A protein surface that mixes greasy side chains with charged ones poses an awkward chemical problem. A binder has to shield the former from water without leaving the latter buried and unpaired. The site considered here, on a bacterial blue (type 1) copper domain-containing protein, was such a surface, with aliphatic and aromatic residues lying among lysines and acidic groups on strands and adjoining loops.

Target sequence: MLNRFRAVFVFLVFCGGSLIAAEHEVGQKNKGFTVESLKIKVGDVVSFPNYDTFYHNVYSLSPTKIFDLGSYSQGKTQKVKFEKPGKITVQCAIHPEMKMTIDVQ

The binder was a nanobody (VHH) that at first could not be placed reliably on the target.

Starting sequence: EVQLVESGGGLVQAGGSLRLSCAASGFTVSDYLMGWYRQAPGKQRVVVASILSSGIPVYANSVKGRFTISRDNAKNTVYLQMNSLKPEDTAVYYCARFQRYSLSYSVSWGQGTQVTVSS

Predicted complex (target, then binder):
């Protein structure tokens, strides 16, 4: 009788890795990103909440993922889905010193 | 129908100047991230300059102080003023429109204009 061992193996297969895209946060505070470097998987989403009392922009000109989320005030957030592997530099156009890196694997 | 038409490329001596134009139709340039990219033979297409929808310009380090991106909203046209040109600026220059859609983006490219800088 081998049915009980098969049930255990089937359970382990069904407990395989996540099938749901993760969401990560990179905040904007004190004229900086709260994360300098972030590793994520293809299909993951990153949110960019503005915690400062003044406007921020979030953009990328990296060939892997190009975007401009516009400028937004305190308490607002914008999100980006990363669909291709590669390294992305994320910046603020209002505050040129603000930069961080997302590595999509 | 979205169209981007580049003009103003050509052959120029080192130290010279060129002004590229990107005439847009089918959309309003001030609503989008617009950019100039360039591609040298055998190399990947890289950003030269961008103008955010807010009007804020952003430059690659290699062109800061020499190139100026601007737009004329009445003519629906984006410009790249290129001064102090160097042989390493030789490339096909492309106008680009970037549109954010939900969590994704799309890119529209022009057909490109050749810039050749002779030493």
């Amino acid at each position: 009788m081998l049915n009980r061992f098969r049930a255990v193996f089937v359970f382990l297969v069904f407990c395989g890795g996540s099938l749901i895209a993760a969401e990560h946060e990179v905040g904007q505070k004190n004229k900086g990103f709260t994360v300098e470097s972030l590793k994520i998987k293809v299909g993951d989403v990153v949110s960019f909440p503005n915690y400062d009392t003044f406007y921020h922009n979030v953009y990328s000109l990296s060939p892997t993922k190009i975007f401009d989320l516009g400028s937004y005030s305190q308490g607002k957030t914008q999100k980006v889905k990363f669909e291709k592997p590669g390294k992305i530099t994320v910046q603020c156009a209002i505050h040129p010193e603000m930069k961080m890196t997302i590595d999509v694997q | 129908e979205v169209q981007l038409v580049e003009s103003g490329g050509g052959l120029v001596q080192a130290g010279g100047s060129l002004r590229l134009s990107c005439a847009a139709s089918g959309f309003t340039v001030s609503d989008y991230l617009m950019g100039w990219y360039r591609q040298a033979p055998g190399k990947q297409r890289v950003v030269v300059a961008s103008i955010l929808s807010s009007g804020i310009p952003v430059y690659a380090n290699s062109v800061k102080g020499r190139f100026t991106i601007s737009r004329d909203n009445a003519k629906n046209t984006v410009y790249l003023q290129m001064n102090s040109l160097k042989p390493e600026d030789t490339a096909v220059y492309y106008c680009a429109r970037f549109q954010r859609y939900s969590l994704s983006y799309s890119v529209s490219w022009g057909q490109g204009t050749q810039v050749t800088v002779s030493s």

All structures and effects on binding described here were computed, and only experiments could confirm them. Residues are numbered sequentially along each chain, without an antibody numbering scheme. Each mutant was made from, and compared with, the best sequence so far, called the working design.

## Mutant 1: position 98

Changing F to I at position 98, in the binder's CDR3 loop, was predicted to be tolerated. The substitution exchanged an aromatic ring for a smaller, branched side chain, but neither version had a dependable placement, so there were no contacts to compare. The starting sequence remained the working design.

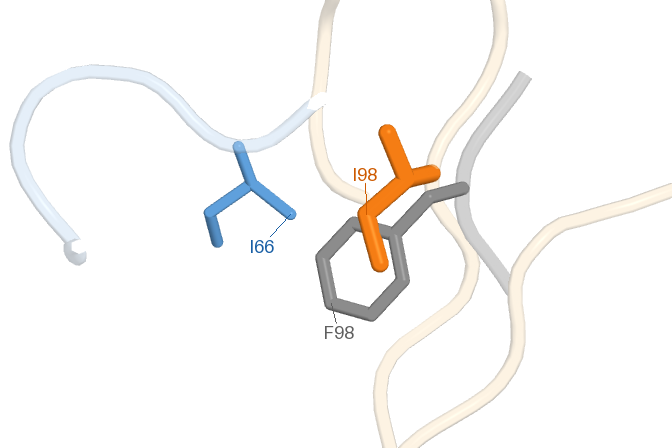
F (gray) to I (orange) at binder position 98, with target I66 in blue. Here and below, any dashes link polar atoms that lie close in one sampled model; a bond that most other predictions lack is treated as absent in the text.

## Mutant 2: position 105

The substitution of Y to W at position 105, also in CDR3, was predicted to improve binding. The nanobody now took up a defined position, with W105 resting against target F67 and D68. The broader indole ring plausibly gave the loop a better hold on this strand. This mutant became the working design.

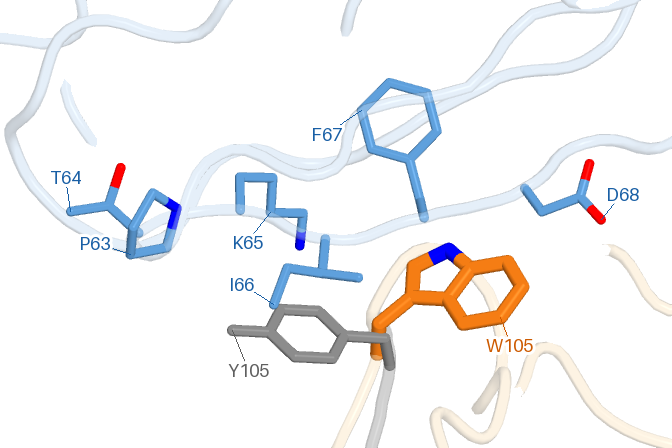
Y to W at position 105, beside the target stretch from P63 to D68.

## Mutant 3: position 103

For L to G at position 103 in CDR3, the predicted effect was negative. The leucine had lain against target V45, K79 and K81, while its backbone formed a hydrogen bond with that of K81. With glycine, the complex was no longer well defined, probably because side-chain packing was lost and the backbone became more flexible. L103 was kept.

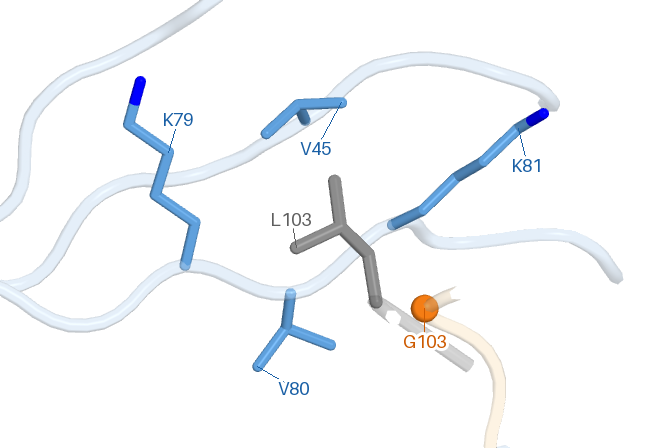
L to G at position 103, overlaid on the earlier design's pose, with target V45, K79, V80 and K81.

## Mutant 4: position 105

Changing W to L at position 105 was predicted to leave binding about the same. Leucine gave up the packing on target F67 and D68 and only grazed K65, I66 and E83. Elsewhere, binder L33 and L52 gained contact with target L61, while binder Y37, V47 and L52 lost their respective contacts with target I66, L61 and D68. These gains and losses may have balanced out. The working design retained W105.

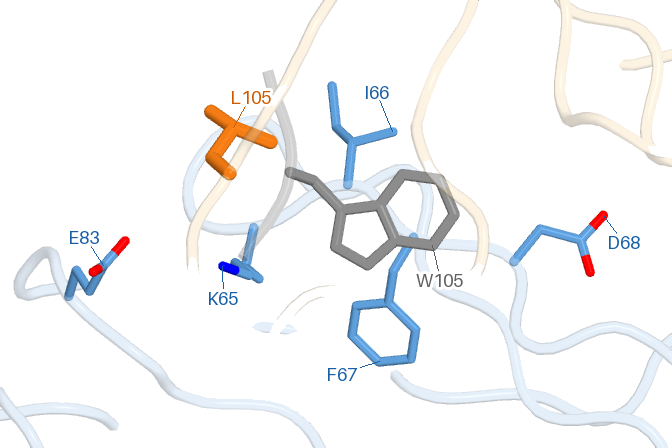
W to L at position 105, with target K65, I66, F67, D68 and E83.

## Mutant 5: position 98

The change of F to K at position 98 was predicted to be severely damaging. Phenylalanine had rested on target I66, whereas the lysine mutant could not be placed with confidence. A charged amine is costly to remove from water, and an isoleucine offers it no compensating partner, which likely explained the result. The substitution was dropped.

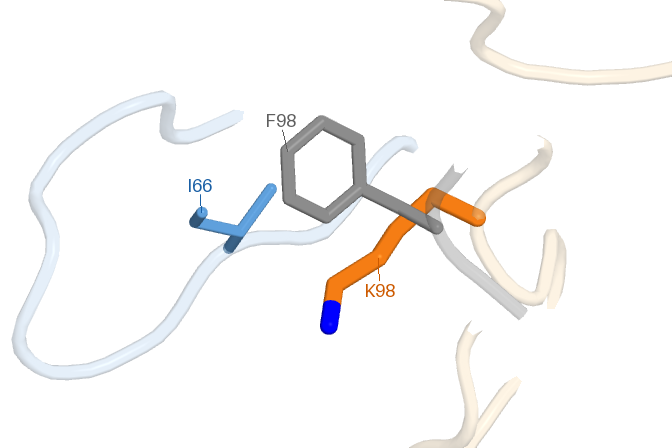
F to K at position 98, next to target I66.

## Mutant 6: position 104

Changing S to D at position 104 in CDR3 was predicted to impair binding. The serine had formed a hydrogen bond with target E83, and with aspartate no reliable arrangement emerged. A hydroxyl can donate a hydrogen bond to glutamate, whereas a second carboxylate would be expected to repel it. S104 stayed.

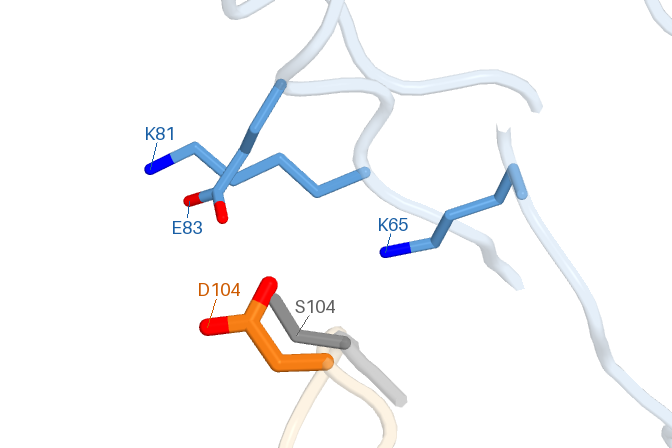
S to D at position 104, with target K65, K81 and E83.

## Mutant 7: position 98

For F to V at position 98, the predicted effect was strongly positive. Valine touched target I66 just as phenylalanine had, and binder L103 lost its packing on target K81, so the contacts alone did not explain the gain. Possibly the compact side chain covered I66 while letting neighbouring residues settle more comfortably. The working design now carried V98 and W105.

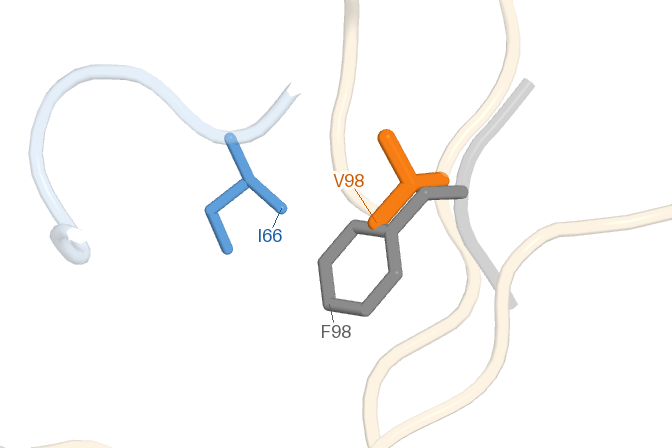
F to V at position 98, next to target I66.

## Mutant 8: position 105

The reversal of W to Y at position 105 was predicted to be damaging. In the working design, tryptophan now lay across target K65, F67, D68 and L69. Tyrosine kept F67 and L69 and reached V80, but lost K65 and D68. Its polar hydroxyl may have been poorly suited to these nonpolar surroundings. W105 was retained.

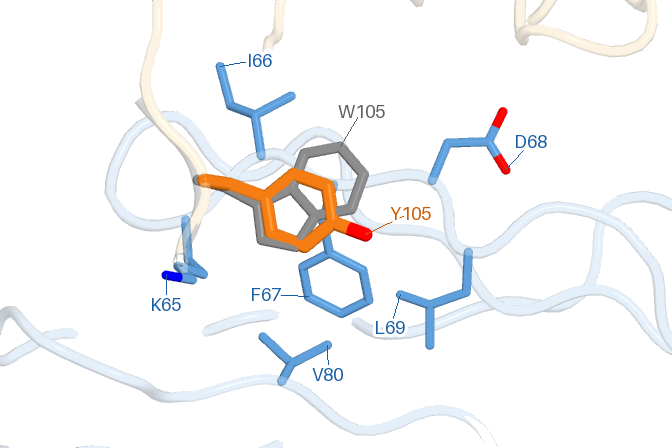
W to Y at position 105, with target K65 to L69 and V80.

## Mutant 9: position 102

Changing S to G at position 102 in CDR3 was predicted to be advantageous. Neither residue made a lasting contact with the target, so the cause was presumably indirect. Glycine can adopt backbone angles that strain other residues, and it may have eased the loop's shape just ahead of L103. G102 joined V98 and W105 in the working design.

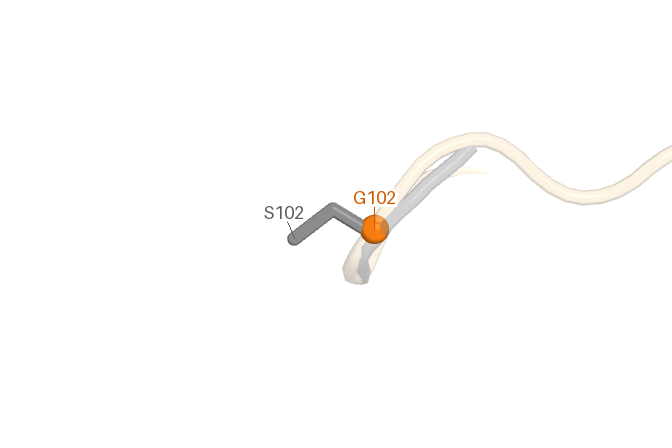
S to G at position 102, with no target residue near enough to be drawn.

## Mutant 10: position 105

The substitution of W to G at position 105 was predicted to impair binding greatly. The packing across target K65, F67, D68 and L69 dwindled to a faint touch on K65, and the nanobody shifted. Binder S53, R100 and S104 lost their hydrogen bonds to target D68, Q78 and E83, respectively. New contacts of binder L52 with target A93 and binder V98 with target F67 did not compensate. The ring seemed to position residues well beyond its own neighbourhood, and it was kept.

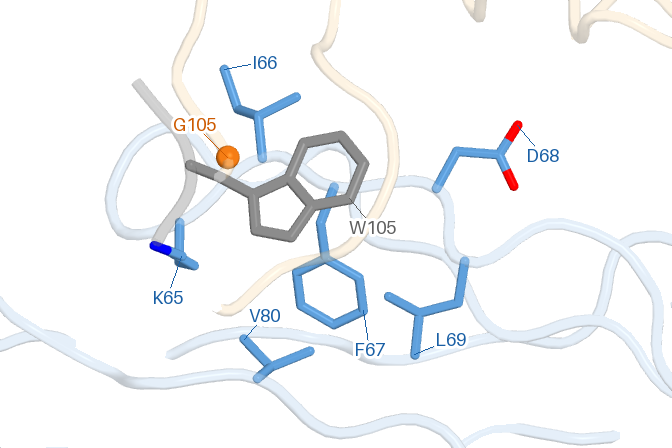
W to G at position 105, with target K65 to L69 and V80.

## Mutant 11: position 105

Changing W to N at position 105 had a strongly negative predicted effect. Asparagine left the tryptophan's nonpolar partners and merely brushed target K65, E83 and K84. The backbone hydrogen bond to target K81 passed from binder L103 to G102, suggesting that the loop had slipped by a residue. Binder R100 and S104 lost their hydrogen bonds, although L52 and I56 gained contact with target A93. A small polar amide apparently could not anchor the loop, and the mutant was set aside.

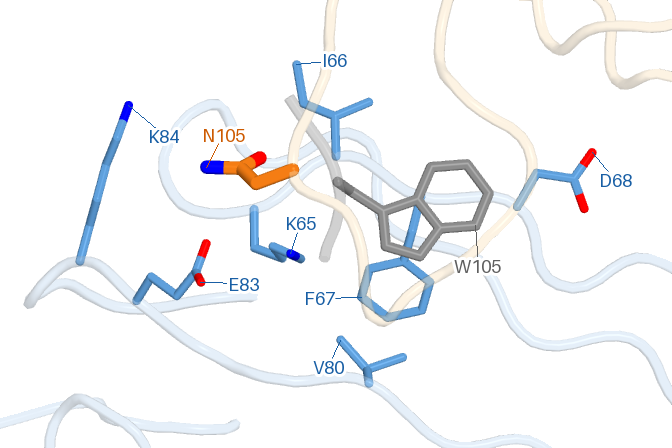
W to N at position 105, with target K65 to D68, V80, E83 and K84.

## Mutant 12: position 98

The change of V to L at position 98 was predicted to be highly damaging. Leucine kept the contact with target I66 and added F67, so touching more of the target did not guarantee a better prediction. It is longer than valine and branches farther from the backbone, which may have crowded the interface. V98 remained.

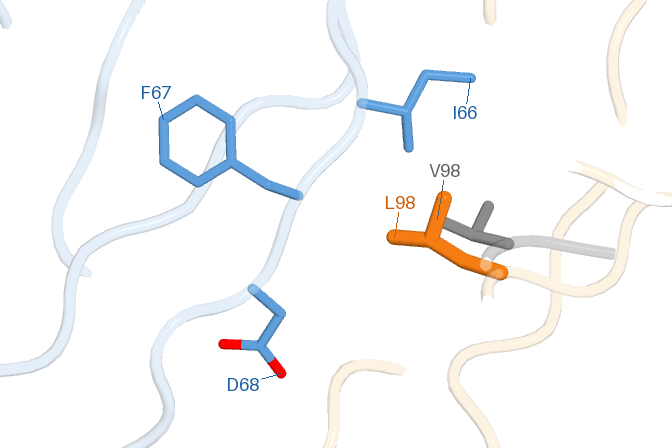
V to L at position 98, with target I66, F67 and D68.

## Mutant 13: position 103

Tried again with V98 and G102 in place, L to G at position 103 was predicted to impair binding severely. The packing on target V45 and K79 and the backbone hydrogen bond to K81 all disappeared. Binder S104 also lost its bond to target E83, while binder I56 gained contact with target A93. Glycine can still form backbone hydrogen bonds, so the leucine side chain had probably been holding this segment in place. L103 was again kept.

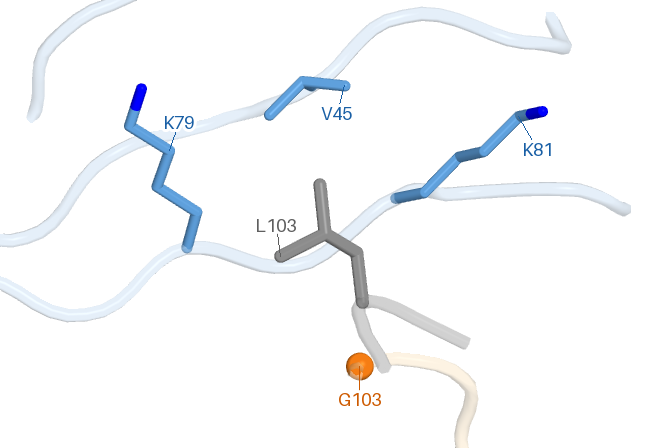
L to G at position 103, with target V45, K79 and K81.

## Mutant 14: position 50

For S to W at position 50, in CDR2, the predicted effect was negative. Serine had sat against target L61, and tryptophan reached both L61 and I66. Although those partners suit a nonpolar ring, other binder residues already covered them, and there may have been too little room. The working design kept S50.

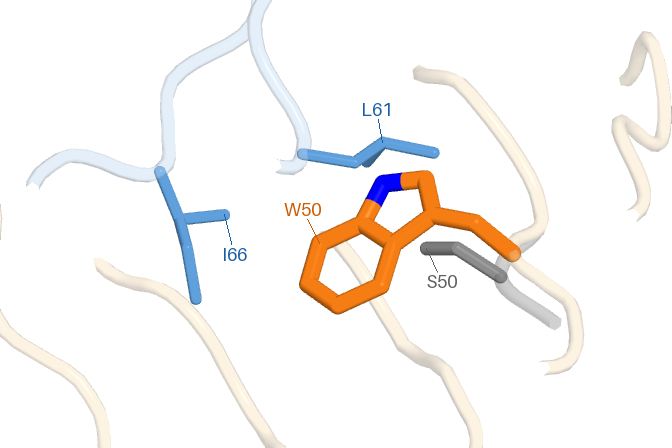
S to W at position 50, with target L61 and I66.

## Mutant 15: position 105

Changing W to F at position 105 was predicted to be tolerated. Phenylalanine held on to target F67 and L69 and exchanged K65 and D68 for V80, while binder R100 gained a hydrogen bond to the backbone of target K79. Tyrosine had touched the same residues yet fared worse than tryptophan, which pointed to its hydroxyl as a liability, although that comparison preceded G102. With no clear gain, W105 stayed.

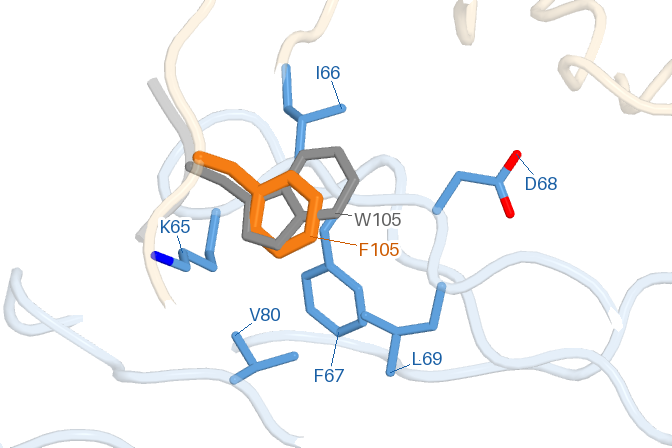
W to F at position 105, with target K65 to L69 and V80.

## Mutant 16: position 98

The predicted effect of V to Y at position 98 was strongly negative. Tyrosine still met target I66, and binder I56 gained contact with target A93, so no lost contact accounted for the result. Together with phenylalanine and leucine, it suggested that bulk was poorly accommodated here. V98 was retained.

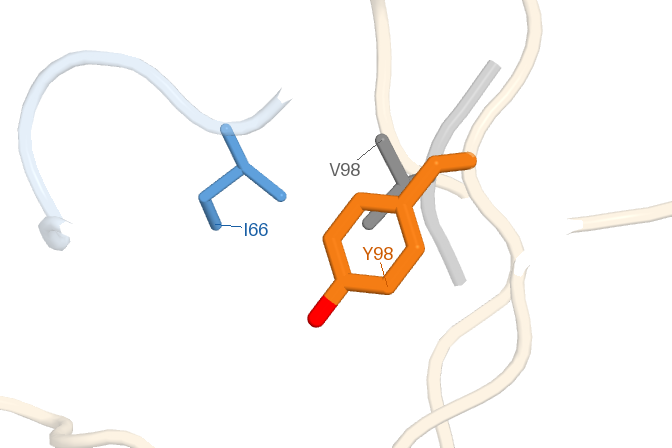
V to Y at position 98, next to target I66.

## Mutant 17: position 50

The substitution of S to R at position 50 was predicted to impair binding. Arginine kept the serine's contact with target L61 and added packing on I66, a hydrogen bond to the backbone of S60 and a salt bridge with D68. The cost of fitting a long, charged side chain beside nonpolar residues may have outweighed these additions. As with tryptophan, the larger residue was not carried forward.

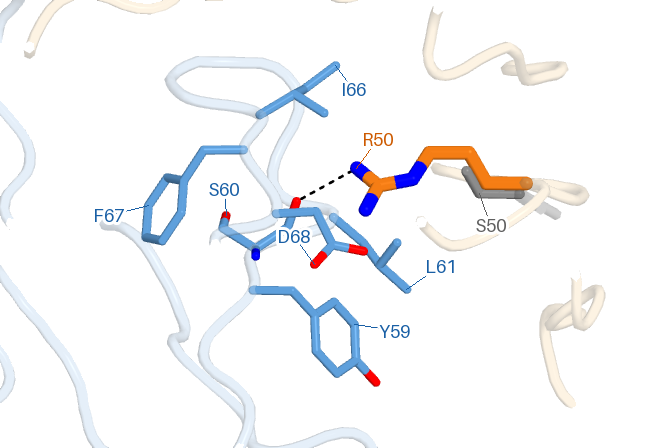
S to R at position 50, with target Y59, S60, L61, I66, F67 and D68.

## The resulting design

The best design overall was mutant 9, which combined F to V at position 98, S to G at position 102 and Y to W at position 105. It was predicted to bind far better than the starting nanobody, and its interface was modelled with confidence.

Final sequence: EVQLVESGGGLVQAGGSLRLSCAASGFTVSDYLMGWYRQAPGKQRVVVASILSSGIPVYANSVKGRFTISRDNAKNTVYLQMNSLKPEDTAVYYCARVQRYGLSWSVSWGQGTQVTVSS

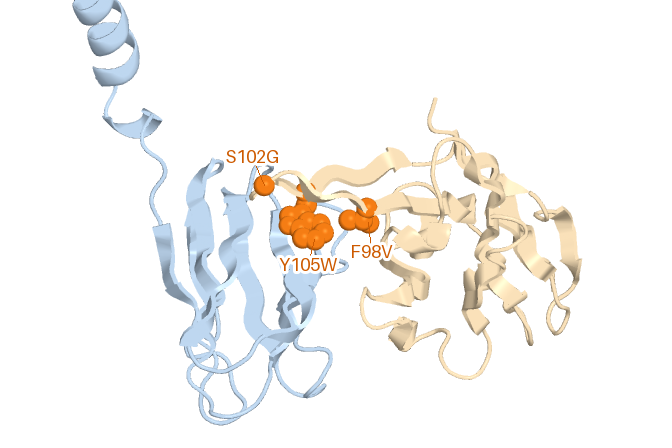
The whole final complex, with the target in pale blue, the binder in pale orange and the side chains that differ from the start as orange spheres.

The predictions favoured a binder whose CDR3 carried much of the interface. Position 105 was best served by a large nonpolar ring, tryptophan or phenylalanine, over target F67 and L69, although leucine was tolerated while F98 was present. Position 98 favoured a compact valine against target I66; isoleucine was tried only before the complex was well defined. L103 supplied packing on target V45 and K79 and a backbone hydrogen bond to K81, S104 offered a hydroxyl to target E83, and glycine at position 102 helped without steady contact.

Around this core, binder Y37, V47, S50 and V58 covered target L61, and binder Y37, V107 and W109 surrounded target I66. Binder L33 and S53 met target D68, binder L52 lay on target Y59, and binder R100 formed a hydrogen bond with target Q78. Of these positions only 50 was varied, and the small serine was preferred.

The predictions argued against bulk at positions 50 and 98, lysine at 98, a negative charge at 104, loss of the side chain at 103, and glycine, asparagine or, less severely, tyrosine at 105. Overall, they favoured side chains that matched the local space and polarity over those that simply added contacts.